Researcher: The target is MazF, an mRNA interferase from Gammaproteobacteria, and the binder is a nanobody.

The target sequence is: MSRYIPARGDIIYIDFDPAMGREIQKRRPALVVSDQLLSRLTGFVLVCPITSTIRGNNAEVAIDGDIIRGVAISIQLKSLDYRERNIEFVEKADQTVVETMSMLLQELVAV

The starting design is: EVQLVESGGGLVQPGGSLRLSCAASGFAFSFYGMSWVRQAPGKGLEWIGRISTTGRTKYNPSLQSLVTISRDNSKNTLYLQMNSLRAEDTATYYCARDKRIEDPRFDYWGQGTTVTVSS

In silico complex, binder last:
């Protein structure tokens, strides 16, 4: 049996606790933005959490999947040890969602 | 305030084509899926189809060959293209904001635009 290794564009459930302040908390859906090879080699995944509260602002990317609906939040990007946080695959996001989030994250960290 | 306003209805000959528009305002249109629904005189509501935030469509199987739904998020506008129209397509056509998996599924509706297919 092979263990699930998260890939870019996967929508997953993952445990976000412990968290502090305005950080996302509890078990929530998230969009995987890191490459699968990164996760296989390191045991970490980069994710943007998904919330059902839609504010319509520039940090949000709409999620309108078969199962998960809401917005992925670019500014709450997190690196998580997915093997310790009960990760679970839900569905694949549309390629357009992945491209839009990648562009936003690129802008956040560009020099 | 959320508003949905349909337009483009009218009289059309059998076999003809018609494009309906739905202008959205008062909410972040690009963050919501949208549906078209119609009601023929004296009949119940019939779901036509849905378009996701990214443009993926799903249609009522009985109408799939006759209709195409599209959206332009930059103009906050939803479209319904109808082809090969017949008298049975005479109805009031509504657009609705479609939460799909939530209750109520259709939380905001337009007032509708009437299409009459008649020679």
């Amino acid at each position: 049996m092979s263990r699930y290794i998260p890939a870019r564009g996967d929508i997953i459930y993952i445990d976000f606790d412990p968290a502090m302040g305005r950080e996302i908390q509890k078990r929530r859906p998230a969009l995987v933005v890191s490459d699968q090879l990164l996760s296989r080699l390191t045991g970490f995944v980069l994710v943007c959490p998904i919330t059902s509260t839609i504010r319509g602002n520039n940090a949000e990317v709409a999620i309108d999947g078969d199962i998960i609906r809401g917005v992925a939040i670019s500014i709450q990007l997190k690196s998580l040890d997915y093997r310790e946080r009960n990760i679970e695959f839900v569905e694949k996001a549309d390629q357009t969602v992945v491209e839009t989030m990648s562009m936003l994250l690129q802008e956040l960290v560009a020099v | 305030e959320v508003q949905l306003v349909e337009s483009g209805g009218g009289l059309v000959q059998p076999g003809g084509s018609l494009r309906l528009s739905c202008a959205a305002s008062g909410f972040a249109f690009s963050f919501y899926g949208m549906s078209w629904v119609r009601q023929a005189p004296g009949k119940g509501l019939e779901w036509i189809g849905r378009i996701s935030t990214t443009g993926r469509t799903k249609y009522n199987p009985s109408l799939q060959s006759l209709v195409t739904i599209s959206r332009d998020n930059s103009k906050n506008t939803l479209y319904l293209q109808m082809n090969s129209l017949r008298a049975e397509d005479t109805a009031t056509y509504y657009c609705a904001r479609d939460k799909r998996i939530e209750d109520p599924r259709f939380d905001y509706w337009g007032q509708g635009t009437t299409v009459t297919v008649s020679s």

With each chain numbered sequentially, not by an antibody scheme, how does the binder sit?

Modeller: Every structure and binding outcome here comes from computation, not experiment. In CDR1, Phe31 lies against the target's Ile54, Gly56, Glu60, Val61, Ala62 and Val71, and Tyr32 also rests on that isoleucine. CDR2 faces the target's acidic Asp64, Asp66 and Asp94. From CDR3, Arg100 reaches the target backbone at Gly65 and Asp66, while Glu102 forms a salt bridge with target Arg69.

Researcher: The first step is R56Y, in CDR2. What does that arginine do?

Modeller: It forms salt bridges with target Asp66 and Asp94 and hydrogen-bonds to the Asp64 backbone. The mutant underperforms the start in silico. It has no reliable pose, so I can only suggest that an aromatic ring suits this acidic patch poorly.

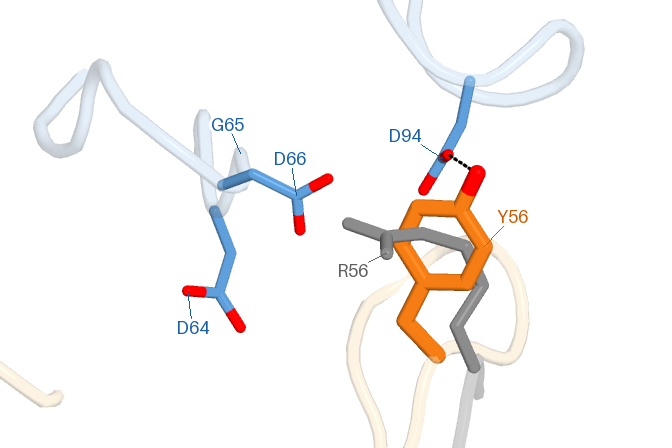
R56Y, with the old side chain gray, the new one orange, and target Asp64, Gly65, Asp66 and Asp94 blue. In every panel, a dashed line is a polar contact in that particular model; the text counts only contacts that most of the models share.

Researcher: What about R100P, in CDR3?

Modeller: Arg100 hydrogen-bonds to the backbone of target Gly65 and Asp66 and leans on the latter. Proline outperforms it in silico, so this becomes the working design. Pro100 only grazes target Arg69, which hardly explains the gain. Its ring restricts the backbone and may favor a useful loop shape.

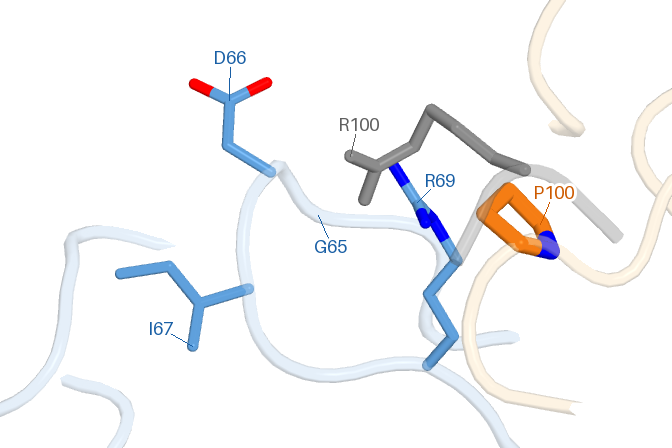
R100P beside target Gly65, Asp66, Ile67 and Arg69.

Researcher: And I101G, next door?

Modeller: Ile101 makes only glancing contact with target Ile67 and Arg69. In silico, the mutant outperforms the working design, and the glycine is kept. Its backbone hydrogen-bonds to that of target Arg69, probably because shedding the side chain lets the loop settle closer.

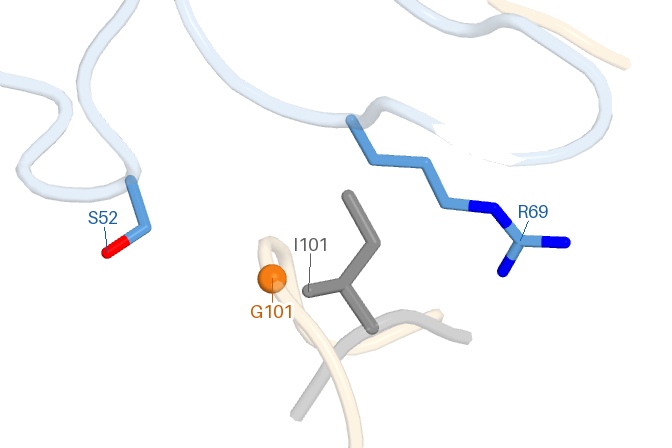
I101G near target Ser52 and Arg69, with the old binder laid onto the new pose.

Researcher: How does R50Y/T54E fare, in CDR2?

Modeller: Arg50 forms a salt bridge with target Asp64, though it lies near the similarly charged Arg69. Thr54 touches and hydrogen-bonds to target Asp94. The pair underperforms by a wide margin in silico, with no dependable pose. Losing the bridge could hurt, as could putting glutamate beside an aspartate; this step cannot separate them.

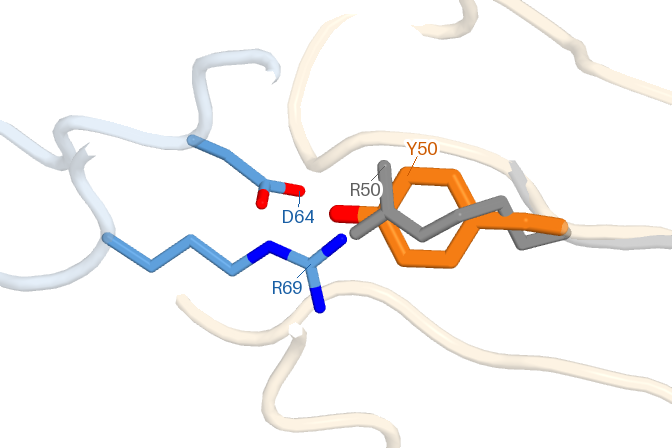
R50Y near target Asp64 and Arg69, with the variant laid onto the earlier design's pose.

Researcher: What does R50G do?

Modeller: It removes the side chain that pairs with target Asp64, and the design underperforms heavily in silico. No convincing pose emerges. Glycine adds no bulk, so the salt bridge seems to be worth more than any relief from repulsion by target Arg69.

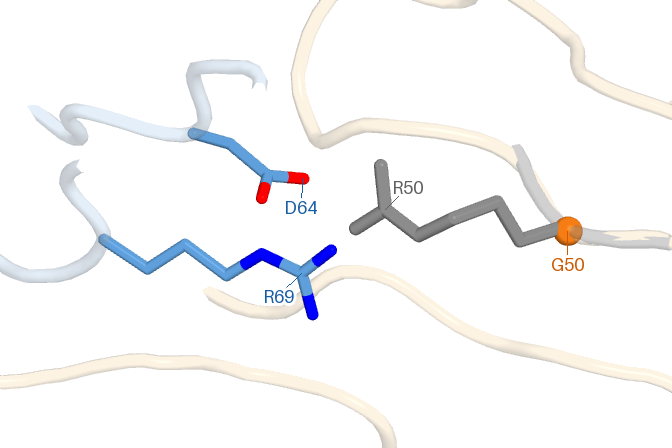
R50G laid onto the earlier design's pose, beside target Asp64 and Arg69.

Researcher: And R56F?

Modeller: In the working design, Arg56 rests against target Asp94 and pairs with its charge. Phenylalanine greatly underperforms it in silico, leaving the binder's placement uncertain. As with tyrosine, a rigid ring may be hard to accommodate on this polar surface.

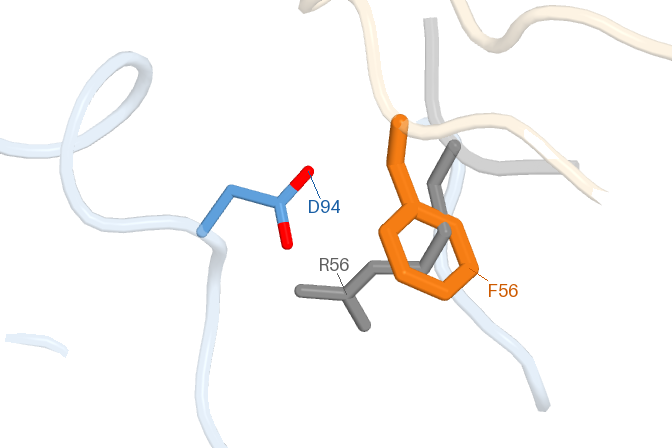
R56F beside target Asp94.

Researcher: Suppose two loops change together, with R50S/P100N.

Modeller: Arg50 holds target Asp64, and Pro100 by now sits against the target's Ser52 and Ile54. In silico this variant underperforms severely, and its pose is unresolved. It gives up both a charge pair and proline's rigidity, so the asparagine's share of the loss is unknown.

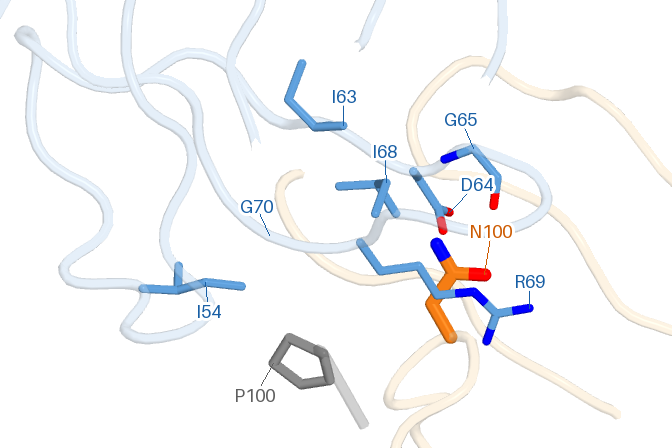
P100N laid onto the earlier design's pose, among target residues including Ile54, Asp64 and Arg69.

Researcher: What about R50Y alone?

Modeller: The salt bridge to target Asp64 is again at stake, with binder Thr54 untouched. This too underperforms sharply in silico and yields no trustworthy pose. Tyrosine is thus damaging without T54E. Since both a large and a minimal neutral residue fare badly, arginine's charge and reach are probably what count.

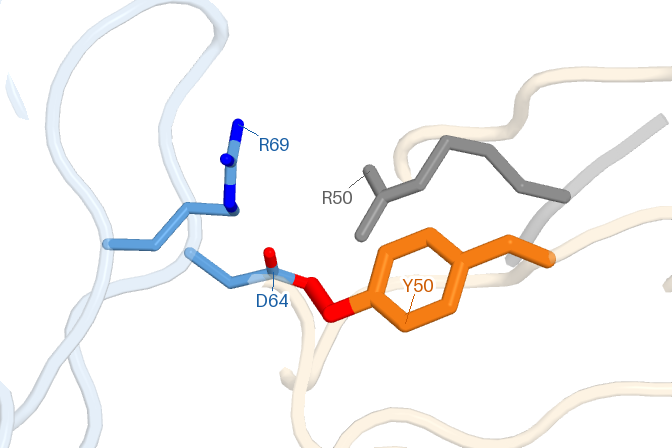
R50Y beside target Asp64 and Arg69.

Researcher: How about T53Y, also in CDR2?

Modeller: Thr53 nestles against target Ala62 and Asp64, and its backbone hydrogen-bonds to that aspartate. The mutant underperforms the working design by a long way in silico. It cannot be placed with confidence, but the space plausibly fits a small side chain and not a ring.

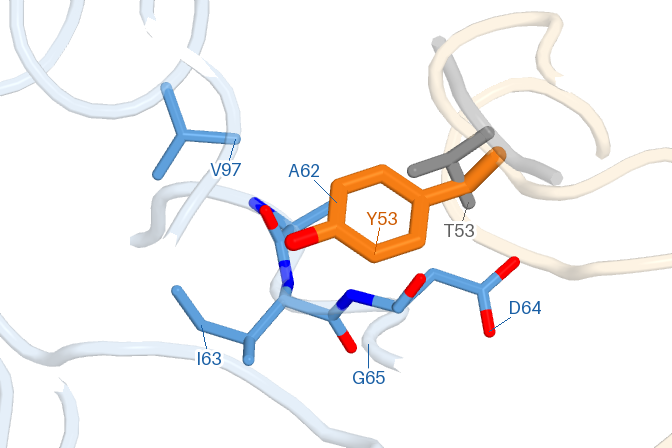
T53Y laid onto the earlier design's pose, near target Ala62, Ile63, Asp64, Gly65 and Val97.

Researcher: What happens with Y32R/G101Y?

Modeller: Tyr32 in CDR1 covers target Ile54, and Gly101 has its backbone bond to target Arg69. Together the mutations underperform in silico. Arg32 merely brushes target Ile54 and Asp64, while Tyr101 keeps the backbone bond and adds contact with target Ser52, Ile68 and Arg69. Weaker CDR1 packing or crowding in CDR3 could be responsible.

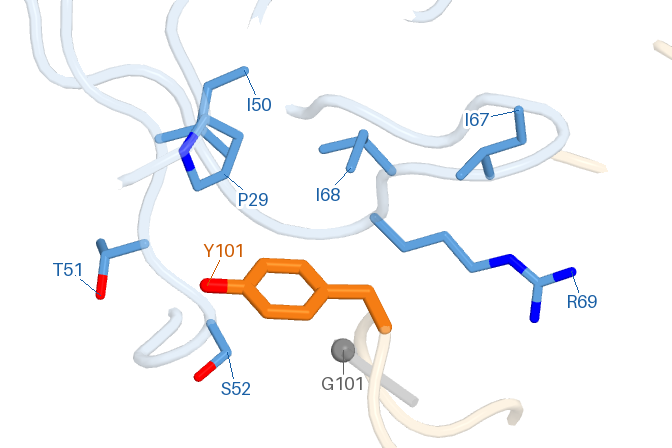
G101Y among target residues including Ser52, Ile67, Ile68 and Arg69.

Researcher: And D103G/R105G, further along CDR3?

Modeller: Neither original residue has a lasting contact with the target. The double mutant outperforms in silico and becomes the working design. Gly103 makes a backbone-to-backbone hydrogen bond with target Ile67, and binder Glu102 now rests on the same residue; Gly105 remains unengaged. Added flexibility may let the loop lie along the target, though neither mutation can be credited alone.

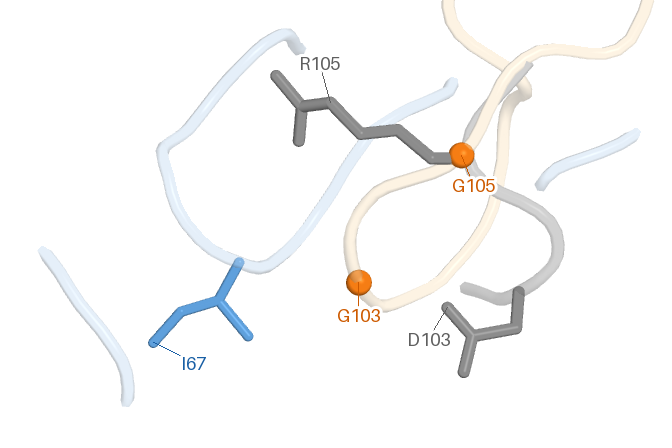
D103G/R105G near target Ile67, with the old binder laid onto the new pose.

Researcher: What does G101L/G103P do to that loop?

Modeller: These glycines bond to the backbone of target Arg69 and Ile67, respectively. Their replacements underperform drastically in silico. Both bonds disappear, and Pro103 finds no stable contact. Leu101 meets target Ser52, while binder Pro100 loses it. Proline lacks an amide hydrogen to donate and leucine needs room, so either could dislodge the loop.

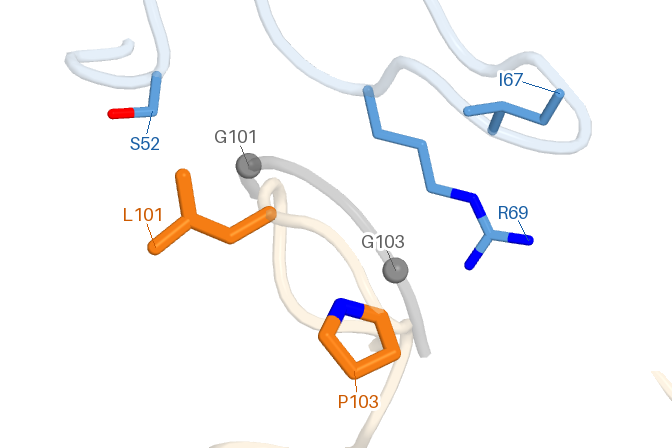
G101L/G103P beside target Ser52, Ile67 and Arg69.

Researcher: Back in CDR2, how does R56A compare?

Modeller: Arg56 still has its packing and salt bridge with target Asp94. Alanine performs about the same in silico and is not carried forward. It makes no persistent contact, so the bridge looks dispensable in this design. That suggests the aromatic variants suffer more from their rings than from lost charge, although they sit in earlier backgrounds.

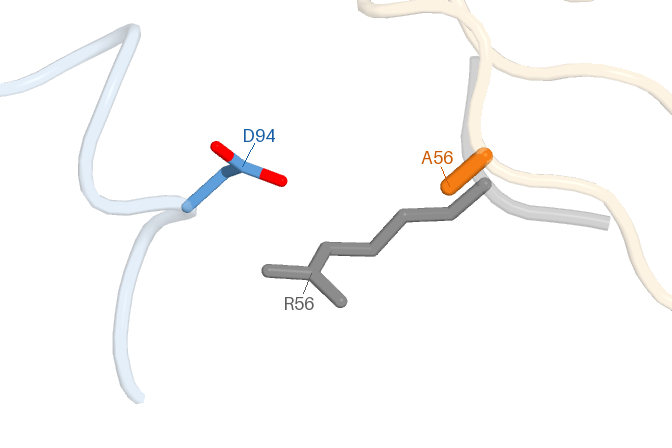
R56A beside target Asp94.

Researcher: And G101K by itself?

Modeller: Gly101 supplies the main-chain bond to target Arg69. With lysine, the design underperforms in silico. Lys101 only skims target Ile67 and Arg69, and the bond is gone. Binder Gly103 also loses its bond to target Ile67, and Pro100 its contact with target Ser52, though Arg56 gains a salt bridge to target Asp66. A side chain here seems to disturb the neighboring loop.

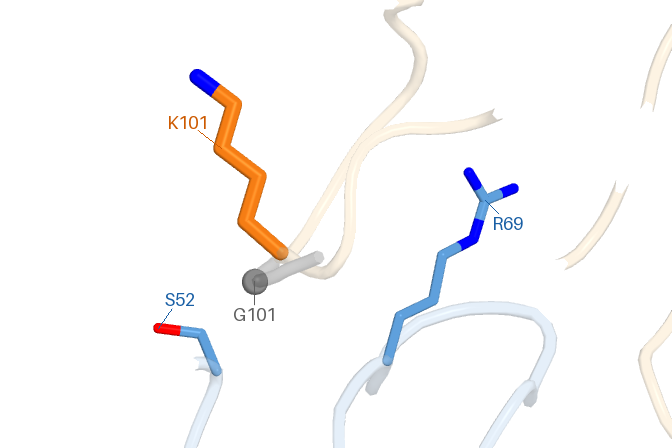
G101K near target Ser52 and Arg69.

Researcher: What about G33R, in CDR1?

Modeller: The Gly33 backbone hydrogen-bonds to target Asp64. In silico, arginine underperforms it by a large margin. Arg33 forms its own salt bridge with that aspartate and bonds to the target's Gly65 backbone, but presses against the positive Arg69. Binder Arg50 switches from target Asp64 to Asp66, and binder Ser52 loses its hold on Asp64. New CDR3 contacts with target Ile68 and Arg69 apparently cannot repay that disruption.

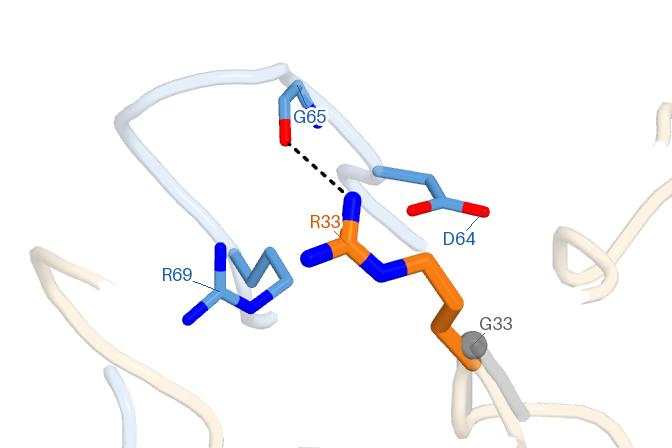
G33R beside target Asp64, Gly65 and Arg69.

Researcher: How does S52R fare, in the binder's CDR2?

Modeller: That serine lies against target Asp64. The mutant comes out roughly level in silico, so the working design stands. Arg52 contacts target Asp64 and Gly65, bonds to the Asp64 backbone, and bridges to Asp66 and Asp94. However, binder Lys58 loses its salt bridge with target Asp66, Glu102 leaves target Ile67, and binder Asp98 ends up near the like charge of target Asp64. Gains and losses may simply cancel.

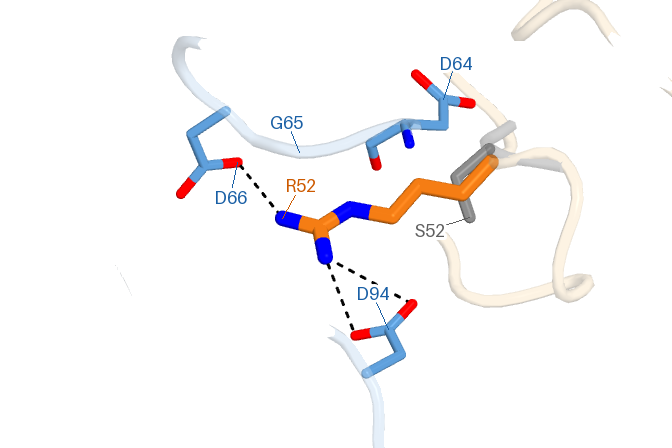
S52R with target Asp64, Gly65, Asp66 and Asp94.

Researcher: And its neighbor, I51V?

Modeller: Ile51 scarcely reaches target Asp64. The two versions are about even in silico, and isoleucine stays. Valine's contact is just as faint, as might be expected for a conservative change at a position that does little at the interface.

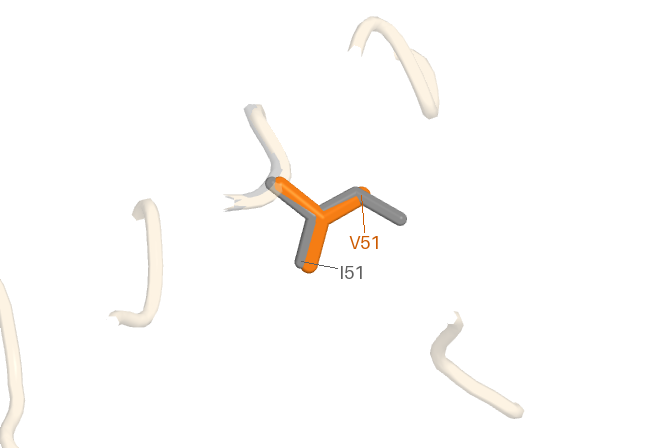
I51V, with no target residue close enough to be drawn.

Researcher: Which design ranks highest overall?

Modeller: The one carrying R100P/I101G/D103G/R105G. It far outperforms the start in silico, and its interface is predicted with confidence.

Its sequence is: EVQLVESGGGLVQPGGSLRLSCAASGFAFSFYGMSWVRQAPGKGLEWIGRISTTGRTKYNPSLQSLVTISRDNSKNTLYLQMNSLRAEDTATYYCARDKPGEGPGFDYWGQGTTVTVSS

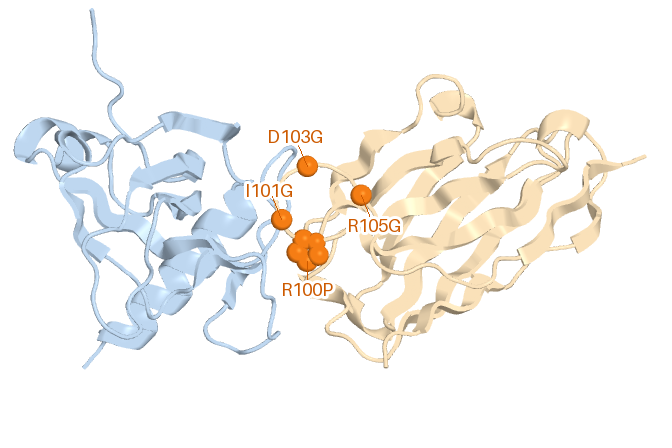
The whole final complex, with the target pale blue, the binder pale orange, and side chains that differ from the start as orange spheres.

Researcher: So what does this target want from a binder?

Modeller: The predictions favor a close fit around target Asp64: Arg50 for the salt bridge, with small residues at binder positions 33 and 53 offering backbone hydrogen bonds. The binder's aromatic Phe31 and Tyr32 cover target Ile54, though neither is varied alone. Binder Lys58 and Asp98 add modelled charge pairs with target Asp66 and Arg69, respectively.

In CDR3, they favor Pro100 against target Ser52 and Ile54, and glycines at 101 and 103 pairing with the backbone of target Arg69 and Ile67. Between them, Glu102 hydrogen-bonds to target Tyr13.

They disfavor neutral replacements for Arg50, bulk at binder positions 33, 53 and 101, and aromatic rings at 56, while tolerating Ala56, Arg52 and Val51. Extra salt bridges alone do not improve predicted binding when they displace contacts already in place.